# Designing an antibody Fv against a Schizophyllaceae stress-response A/B barrel domain-containing protein

Target sequence: MPVAHIITFKLKEDVDLPAARKLFERVYEFKEICKKPDGTTYVKAIRGGKQVTEGLLGQLAKGWEYAFLFAFEFTTDLEYFLLKDPEHQKFAADFRPLLADAIALTFEDRAFE

Starting Fv, numbered sequentially along each chain: VH: QVQLLESGGKLVKPGGSLRLSCAASGFTISDYSMIWIRQAPGKGLEWISYIGKRRGTTIYADSLMGRFTISRDNAKNSLYLQMNSLRTEDTAVYYCARVDFEYNSDGVGTNTLYHWGQGTLVTVSS VL: DIVMTQSPLSLPVTPGEPASISCRSSQSPLSLLFPPEIEWYLQKPGQSPQLLIYLVSNRASGVPDRFSGSGSGTDFTLKISRVEAEDAGVYYCMQIDGYRRTFGGGTKVEIK

Backbone model:
Amino acid sequence: MPVAHIITFKLKEDVDLPAARKLFERVYEFKEICKKPDGTTYVKAIRGGKQVTEGLLGQLAKGWEYAFLFAFEFTTDLEYFLLKDPEHQKFAADFRPLLADAIALTFEDRAFE
Amino acid sequence: QVQLLESGGKLVKPGGSLRLSCAASGFTISDYSMIWIRQAPGKGLEWISYIGKRRGTTIYADSLMGRFTISRDNAKNSLYLQMNSLRTEDTAVYYCARVDFEYNSDGVGTNTLYHWGQGTLVTVSS
Amino acid sequence: DIVMTQSPLSLPVTPGEPASISCRSSQSPLSLLFPPEIEWYLQKPGQSPQLLIYLVSNRASGVPDRFSGSGSGTDFTLKISRVEAEDAGVYYCMQIDGYRRTFGGGTKVEIK
């Protein structure tokens, strides 16, 4: 089943913003560099950016600052991405010191029960 | 050159109030996030509060139950901790510390606590 | 809330011998997605704490190379390859979770 993974987050006030932008640019490389042991790529889509802050859309965001959405063909691919993929693991370790808070949401399309 | 000096610790009765000060020298306090950490006699370290350099975000340890307020006065280059409804469990040496953002050799940014004050003792006793 | 469990509580060491201190973190939601941000501190008698290790394994400026940090998941270790007299004091691990910081209970290293 196709699965979506959404992460939203806030940066620490201490963060050097150029350091954060450098890491955001690395996220878009995952489609090319994240590979299973057999050498196949498996991250199907990446979208992300800074939360729109103007008007109602900003008010609805409740202070969350950034979001990324990832799409995978199978839940096992998402599990590999999060738990085993060395490129993701390196990224996650580099990014953690910049985070004030994060929420992750994961769902299969049209799965309501 | 970077120095932090806490003051204001003294003996107070339970239920009382006290304001601690942390005077910064060798740097401008508004350029850095700052924290308070305490250490009860013979015990370990406990983080208690944070104030952010850009937005002034304040965060407190849940154990404080809303009784303390961190603030700063940029004109006096000083950090404060207002302590209300003091309990015997609040007896501790109180340290202030500066949050530094550093890059390691691989270019990874992180926050560290290189600079601490010497601490000021608060005693809460009948 | 994060809990940091440190062992041993007391560690008598002969000068020149190795020492090892363990720290275990309870899991937090953020730690499920990102590796924990771990630091180690030394508090010598009568002094304020001083940073030894940041980001699990990076030595702070001026820290001798006999100190090393390692670990992953929930388990972290500080090692001293050859203990010297000036290494006496209380060692604390600490986890950063956003703005929040949680210290371990401390390990008192005593020189025999």

All structures and binding outcomes here came from computation, not experiment.

## Round 1

Heavy R54 (CDR-H2) hydrogen-bonded to target E13 and V15, heavy N111 (CDR-H3) lay against D14, and light E37 (CDR-L1) formed a salt bridge with K12. Applied to this binder, heavy R54W/N111Y with light E37W was predicted to be highly detrimental to binding. No reliable pose emerged. Bulky aromatics probably suited this charged target loop poorly.

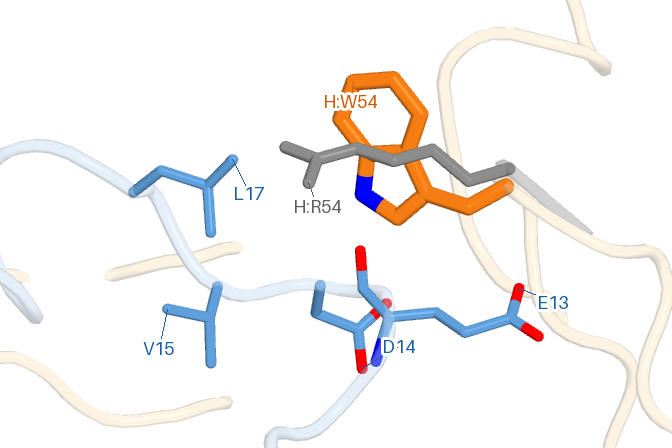
Heavy R54W overlaid on the earlier pose near target E13, D14 and V15, with the old side chain gray, the new one orange and target residues blue. In every panel, a dashed line is a polar contact in that particular model; the text counts only contacts that most of the models share.

## Round 2

Light L30 and P35 (CDR-L1) rested on target R96/A102 and A92/A93, respectively, while light Y99 (CDR-L3) contacted K12, E13 and A100. Light L30E/P35W/Y99D appeared to impair predicted binding. Its placement was uncertain, though losing proline's rigidity may have unsettled CDR-L1.

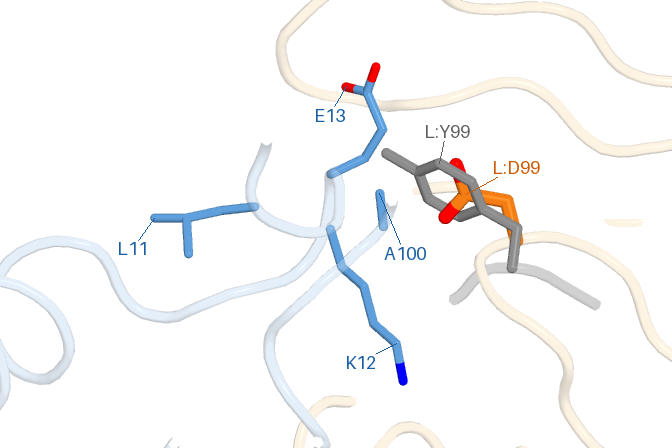
Light Y99D beside target K12, E13 and A100.

## Round 3

Light L30M/F34I/I96P came next. Besides L30, it replaced F34 (CDR-L1), which nestled among target I7, A92, F95, R96 and L99, and I96 (CDR-L3), which grazed K12 and R96. Modelled binding was greatly diminished, with no dependable pose. Isoleucine may have underfilled the ring's hydrophobic site, or proline distorted CDR-L3.

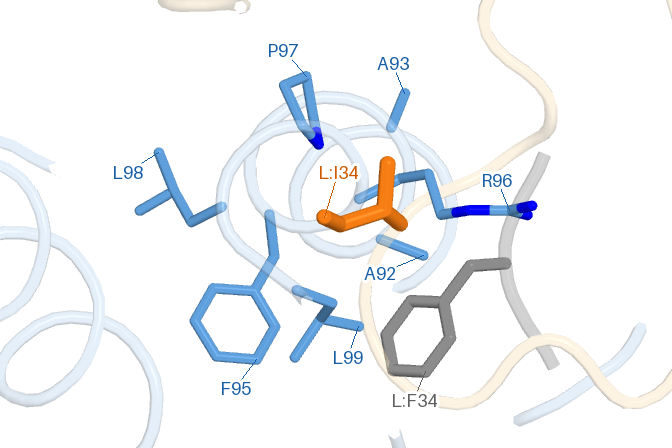
Light F34I overlaid on the earlier pose near target A92, F95, R96 and L99.

## Round 4

Heavy S33 (CDR-H1) hydrogen-bonded to target D14, and light L30 and P35 lay along the target's A92–R96 helix. Heavy S33K with light L30V/P35Y was expected to lower affinity sharply. The complex could not be placed with confidence. Lysine complements aspartate in charge, but may have been too long for serine's spot.

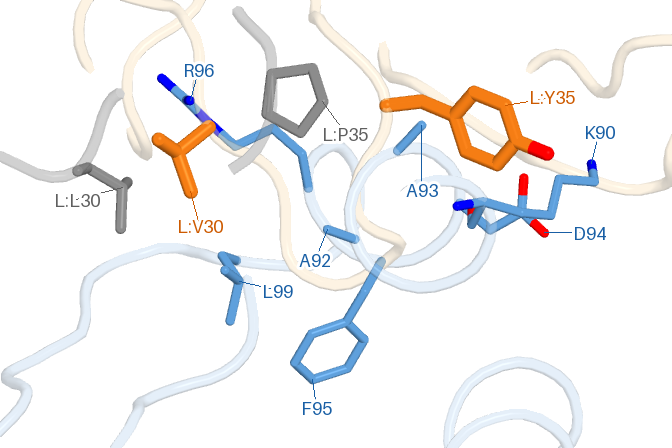
Light L30V/P35Y overlaid on the earlier pose near target A92, A93 and R96.

## Round 5

In CDR-H2, heavy G52 brushed target E13 and T57 hydrogen-bonded to it, while light L30 touched R96 and A102. Heavy G52F/T57S with light L30V was predicted to be very harmful to binding. No trustworthy pose was found. A ring in place of glycine plausibly crowded the loop holding E13.

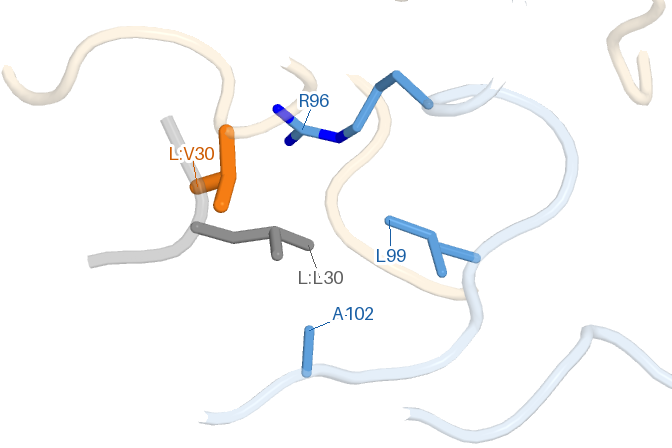
Light L30V overlaid on the earlier pose near target R96, L99 and A102.

## Round 6

Heavy K53 (CDR-H2) contacted target E13 and D14, and heavy G56 skimmed E13. Light F34 occupied its hydrophobic site, and Y99 lay against K12 and A100. Heavy K53R/G56A with light F34Y/Y99S appeared to weaken modelled binding severely, leaving the pose unresolved. Even conservative changes can be costly: tyrosine's hydroxyl may have been unwelcome among nonpolar neighbors.

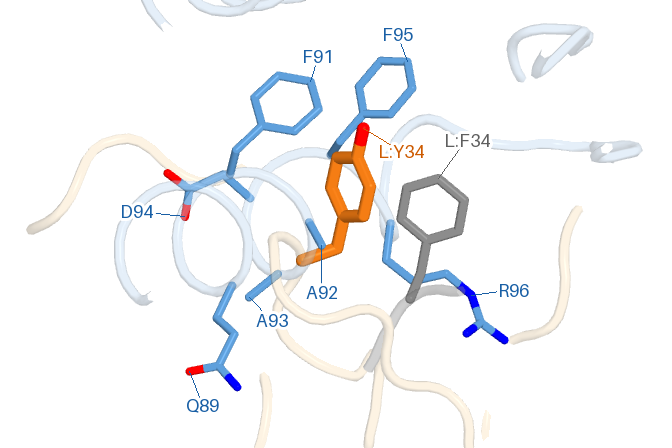
Light F34Y overlaid on the earlier pose near target A92, F95 and R96.

## Round 7

This round examined heavy K53S/F101M/T110S/N111S. K53 contacted target E13 and D14; in CDR-H3, F101 covered V15, D16 and L98, T110 touched P97, and N111 touched D14. Predicted binding was enhanced, and this became the current lead.

Heavy S53 added hydrogen bonds to the E13 backbone and D14, M101 settled against D14, S110 had no lasting contact, and S111 grazed K12. Heavy R54 gained the L11 backbone and a salt bridge with E65 but released V15, while Y50 lost its bond to D14. Smaller side chains may have let the target loop sit more snugly, though none was tested alone.

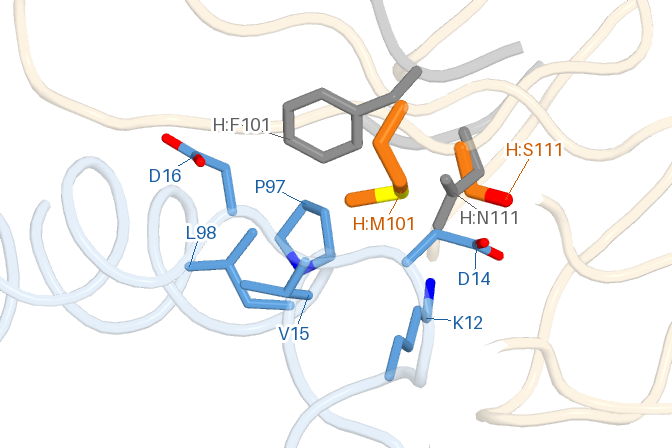
Heavy F101M/N111S near target K12, D14, V15 and L98.

## Round 8

Heavy R55 (CDR-H2) formed salt bridges with target E13 and E65, heavy T57 hydrogen-bonded to E13, and light Y99 rested on A100. Heavy R55T/T57V with light Y99N was expected to lower affinity. T55 still hydrogen-bonded to E13, V57 merely leaned on it, and N99 made only faint contacts. New salt bridges from heavy R54 to E13 and light E37 to R96 apparently could not offset removing a positive charge and a hydroxyl from this acidic patch.

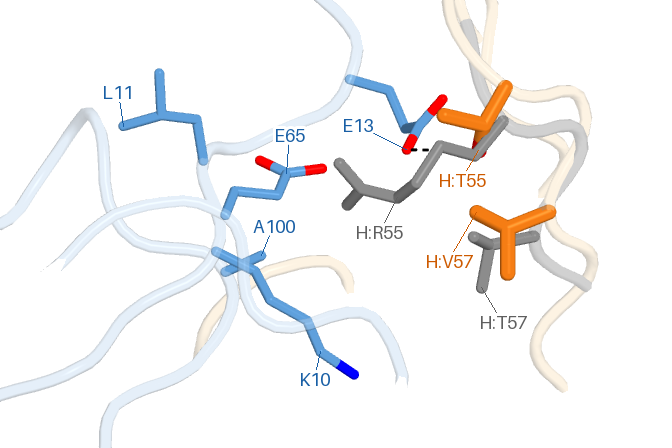
Heavy R55T/T57V near target L11, E13 and E65.

## Round 9

Heavy Y32 (CDR-H1) brushed target D14, and heavy V108 (CDR-H3) touched D94. Light G98 (CDR-L3) skirted K12, R96, L99 and A100, with Y99 against A100. Heavy Y32M/V108A with light G98A/Y99D was predicted to be strongly detrimental, and gave no credible pose. The modest contacts at stake did not explain so large a drop, though CDR-L3 may have needed glycine's flexibility.

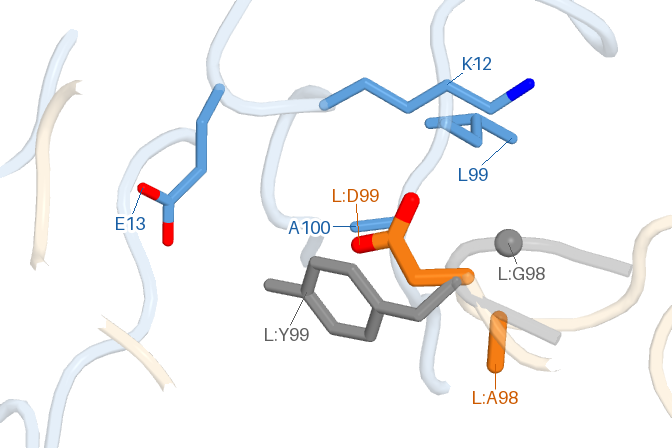
Light G98A/Y99D near target K12, E13, L99 and A100.

## Round 10

Light L30 and I96 now only grazed the target around R96, F34 lay among A92, F95, R96 and L99, and L55 (CDR-L2) touched P97. Light L30E/F34I/L55S/I96K appeared to impair predicted binding badly. The binding mode was undefined. Stripping so much nonpolar surface from the side facing the helix was a likely cause.

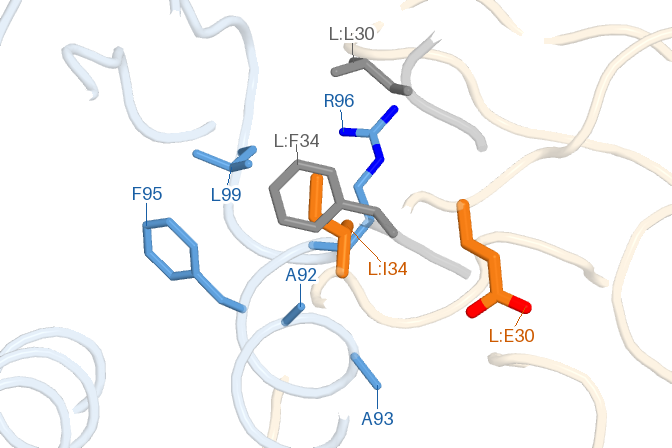
Light L30E/F34I overlaid on the earlier pose near target A92, F95 and R96.

## Round 11

Next came heavy S53K/S105G with light Y99D. S53 hydrogen-bonded to target E13 and D14, S105 (CDR-H3) had no stable contact, and Y99 touched A100. Modelled binding was diminished. K53 lay against E13 and D14 without serine's hydrogen bonds, G105 stayed unengaged, and light D99 sat near the like-charged D14. Both the lost bonds and that repulsion could have contributed.

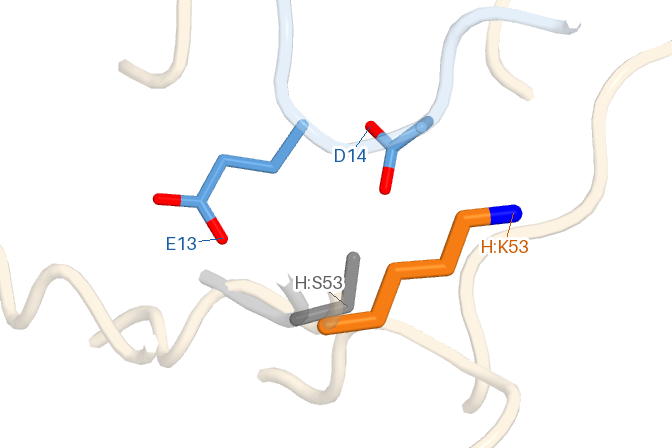
Heavy S53K beside target E13 and D14.

## Round 12

Heavy Y103 (CDR-H3) hydrogen-bonded to the target D16 backbone and touched A19, V108 met D94, and light E37 paired with K12. Heavy Y103L/V108F with light E37G was expected to reduce affinity greatly. No convincing pose resulted. Leucine and glycine could not supply the old side chains' hydrogen bond and salt bridge, which probably mattered.

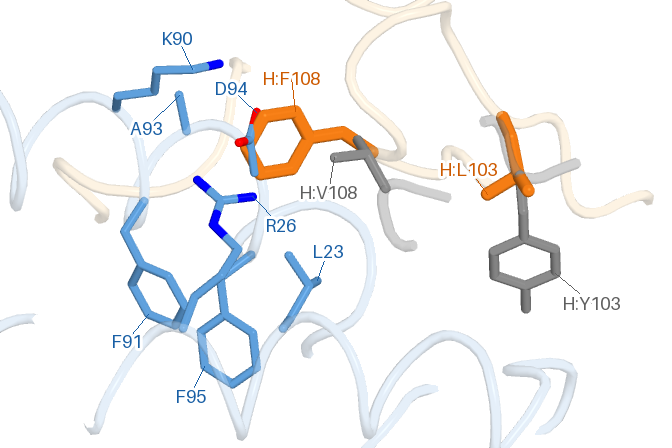
Heavy Y103L/V108F overlaid on the earlier pose near target F91, D94 and F95.

## Round 13

Heavy S111 and light G98 sat at the fringe of target K12, while light F34 pressed against the helix. Heavy S111R with light F34N/G98S was predicted to be very damaging to binding, and the pose was uncertain. Asparagine was presumably a poor match for the hydrophobic site, and arginine may have repelled K12.

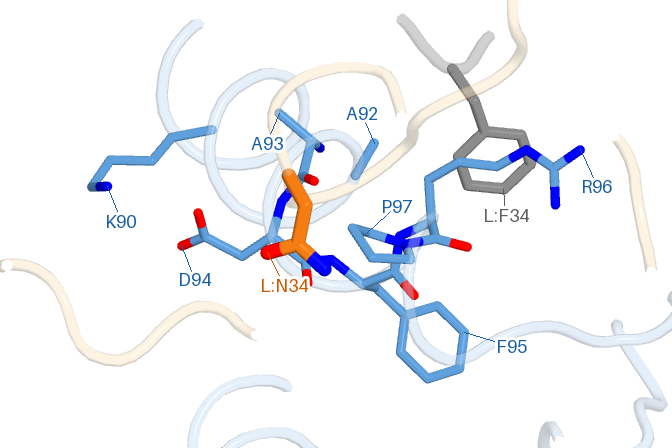
Light F34N overlaid on the earlier pose near target A92, F95 and R96.

## Round 14

Heavy G109 (CDR-H3) skimmed target P97 and L98, light S31 (CDR-L1) had no persistent contact, and light Y99 touched A100. Heavy G109A with light S31D/Y99E appeared to improve predicted binding, and became the current lead.

A109 still made only slight contact, but light D31 formed a salt bridge with R96, and the light F34 and P35 backbones gained hydrogen bonds to it. Light E99 lay against K12 and bonded to the E13 backbone, despite E13's nearby negative charge. Heavy R54 lost L11 and E65. A firmer hold on R96 was a plausible explanation, and glutamate's extra length may have served better than aspartate at light 99.

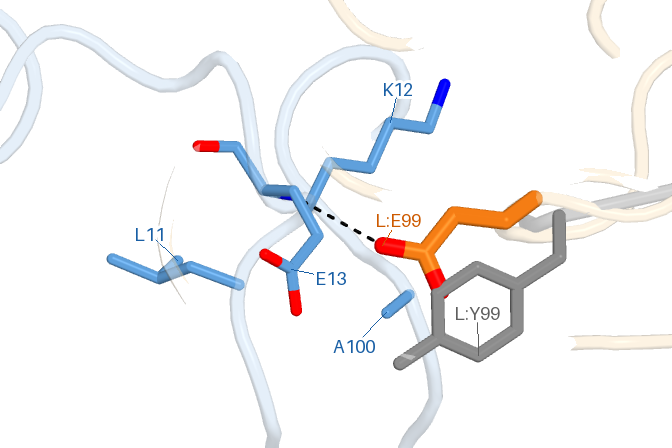
Light Y99E near target K12, E13 and A100.

## Round 15

Heavy N104D/T112S/Y114E changed CDR-H3 residues with no sustained target contact. Predicted binding was essentially unaffected, so the current lead stayed. The new side chains were equally unengaged, which probably explained the tolerance. Elsewhere, light L30 gained contact with target R96 and heavy R55 lost its bond to L11.

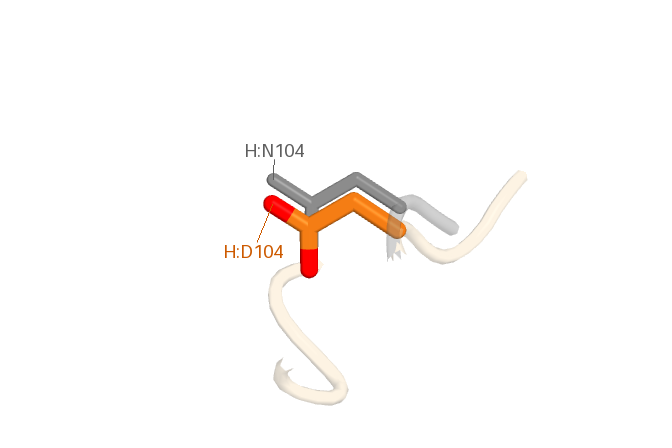
Heavy N104D, with no target residue close enough to draw.

## Round 16

Heavy D31 (CDR-H1) grazed target D14, N104 had no steady partner, and V108 touched D94. Heavy D31S/N104D/V108K was expected to raise affinity, and was carried forward as the current lead.

S31 and K108 only brushed D14 and D94, respectively, and D104 remained free. Heavy R54 regained L11 and E65, while light L30 reached L99 and light E99 slipped off K12. Removing negative charge near D14 and adding positive charge near D94 may have helped, although K108 formed no salt bridge.

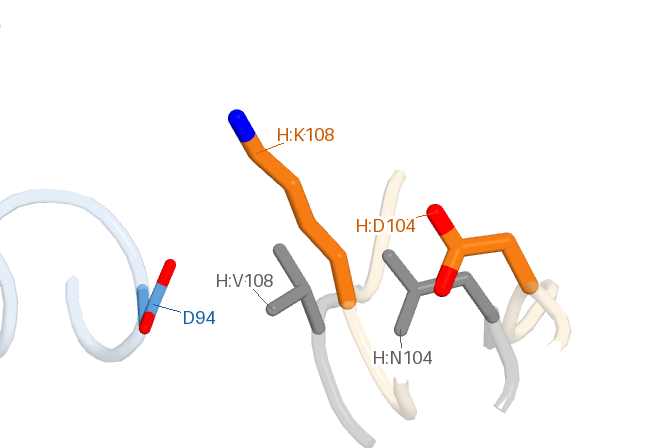
Heavy V108K/N104D with target D94.

## Round 17

Heavy Y32 and G52 lightly touched target D14 and E13, respectively, and light G98 bordered K12, L99 and A100. Heavy Y32F/G52L with light G98E was predicted to be highly detrimental. No reliable pose emerged. As in the earlier rounds that replaced these glycines, there may have been little room for a side chain.

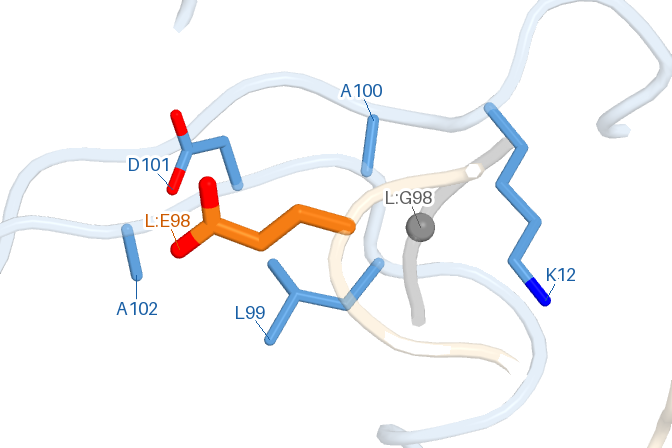
Light G98E overlaid on the earlier pose near target K12, L99 and A100.

## What this target wants

The best design came from round 16, carrying heavy D31S/K53S/F101M/N104D/V108K/G109A/T110S/N111S and light S31D/Y99E. Its predicted binding was far better than the starting design's, with a confidently modelled interface.

Final sequence: VH: QVQLLESGGKLVKPGGSLRLSCAASGFTISSYSMIWIRQAPGKGLEWISYIGSRRGTTIYADSLMGRFTISRDNAKNSLYLQMNSLRTEDTAVYYCARVDMEYDSDGKASSTLYHWGQGTLVTVSS VL: DIVMTQSPLSLPVTPGEPASISCRSSQSPLDLLFPPEIEWYLQKPGQSPQLLIYLVSNRASGVPDRFSGSGSGTDFTLKISRVEAEDAGVYYCMQIDGERRTFGGGTKVEIK

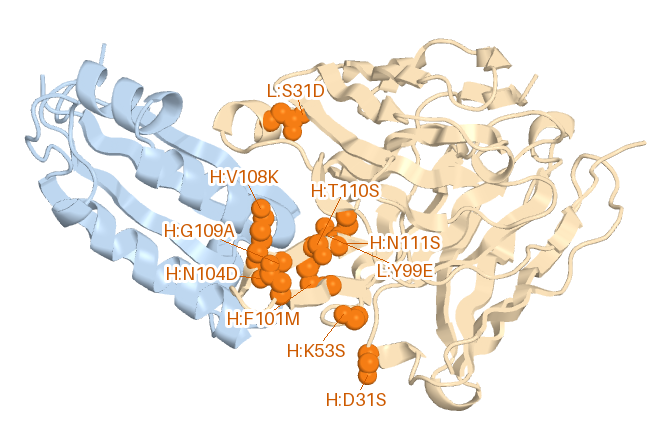
The final complex, with the target pale blue, the binder pale orange and side chains differing from the start as orange spheres.

The predictions favored hydrogen-bond donors and positive charge around the target's acidic E13, D14 and E65: small hydroxyls at heavy 33, 53 and 57, and arginines at heavy 54 and 55. Heavy M101 lay against K12 and D14, and heavy Y103 held D16 and A19.

Around the target's helix, they favored nonpolar residues at light 30, 34 and 35, especially phenylalanine at 34. Target K12 and R96 called for acids, with light D31, E37 and D97 pairing with R96, and E37 also with K12. Light 99 accepted glutamate, whereas every variant with aspartate there fared worse.

The predictions argued against replacing light F34 or E37, enlarging the glycines at heavy 52 and light 98, or putting bulky residues at heavy 111. Because substitutions always came in groups, these preferences remain inferences about individual positions.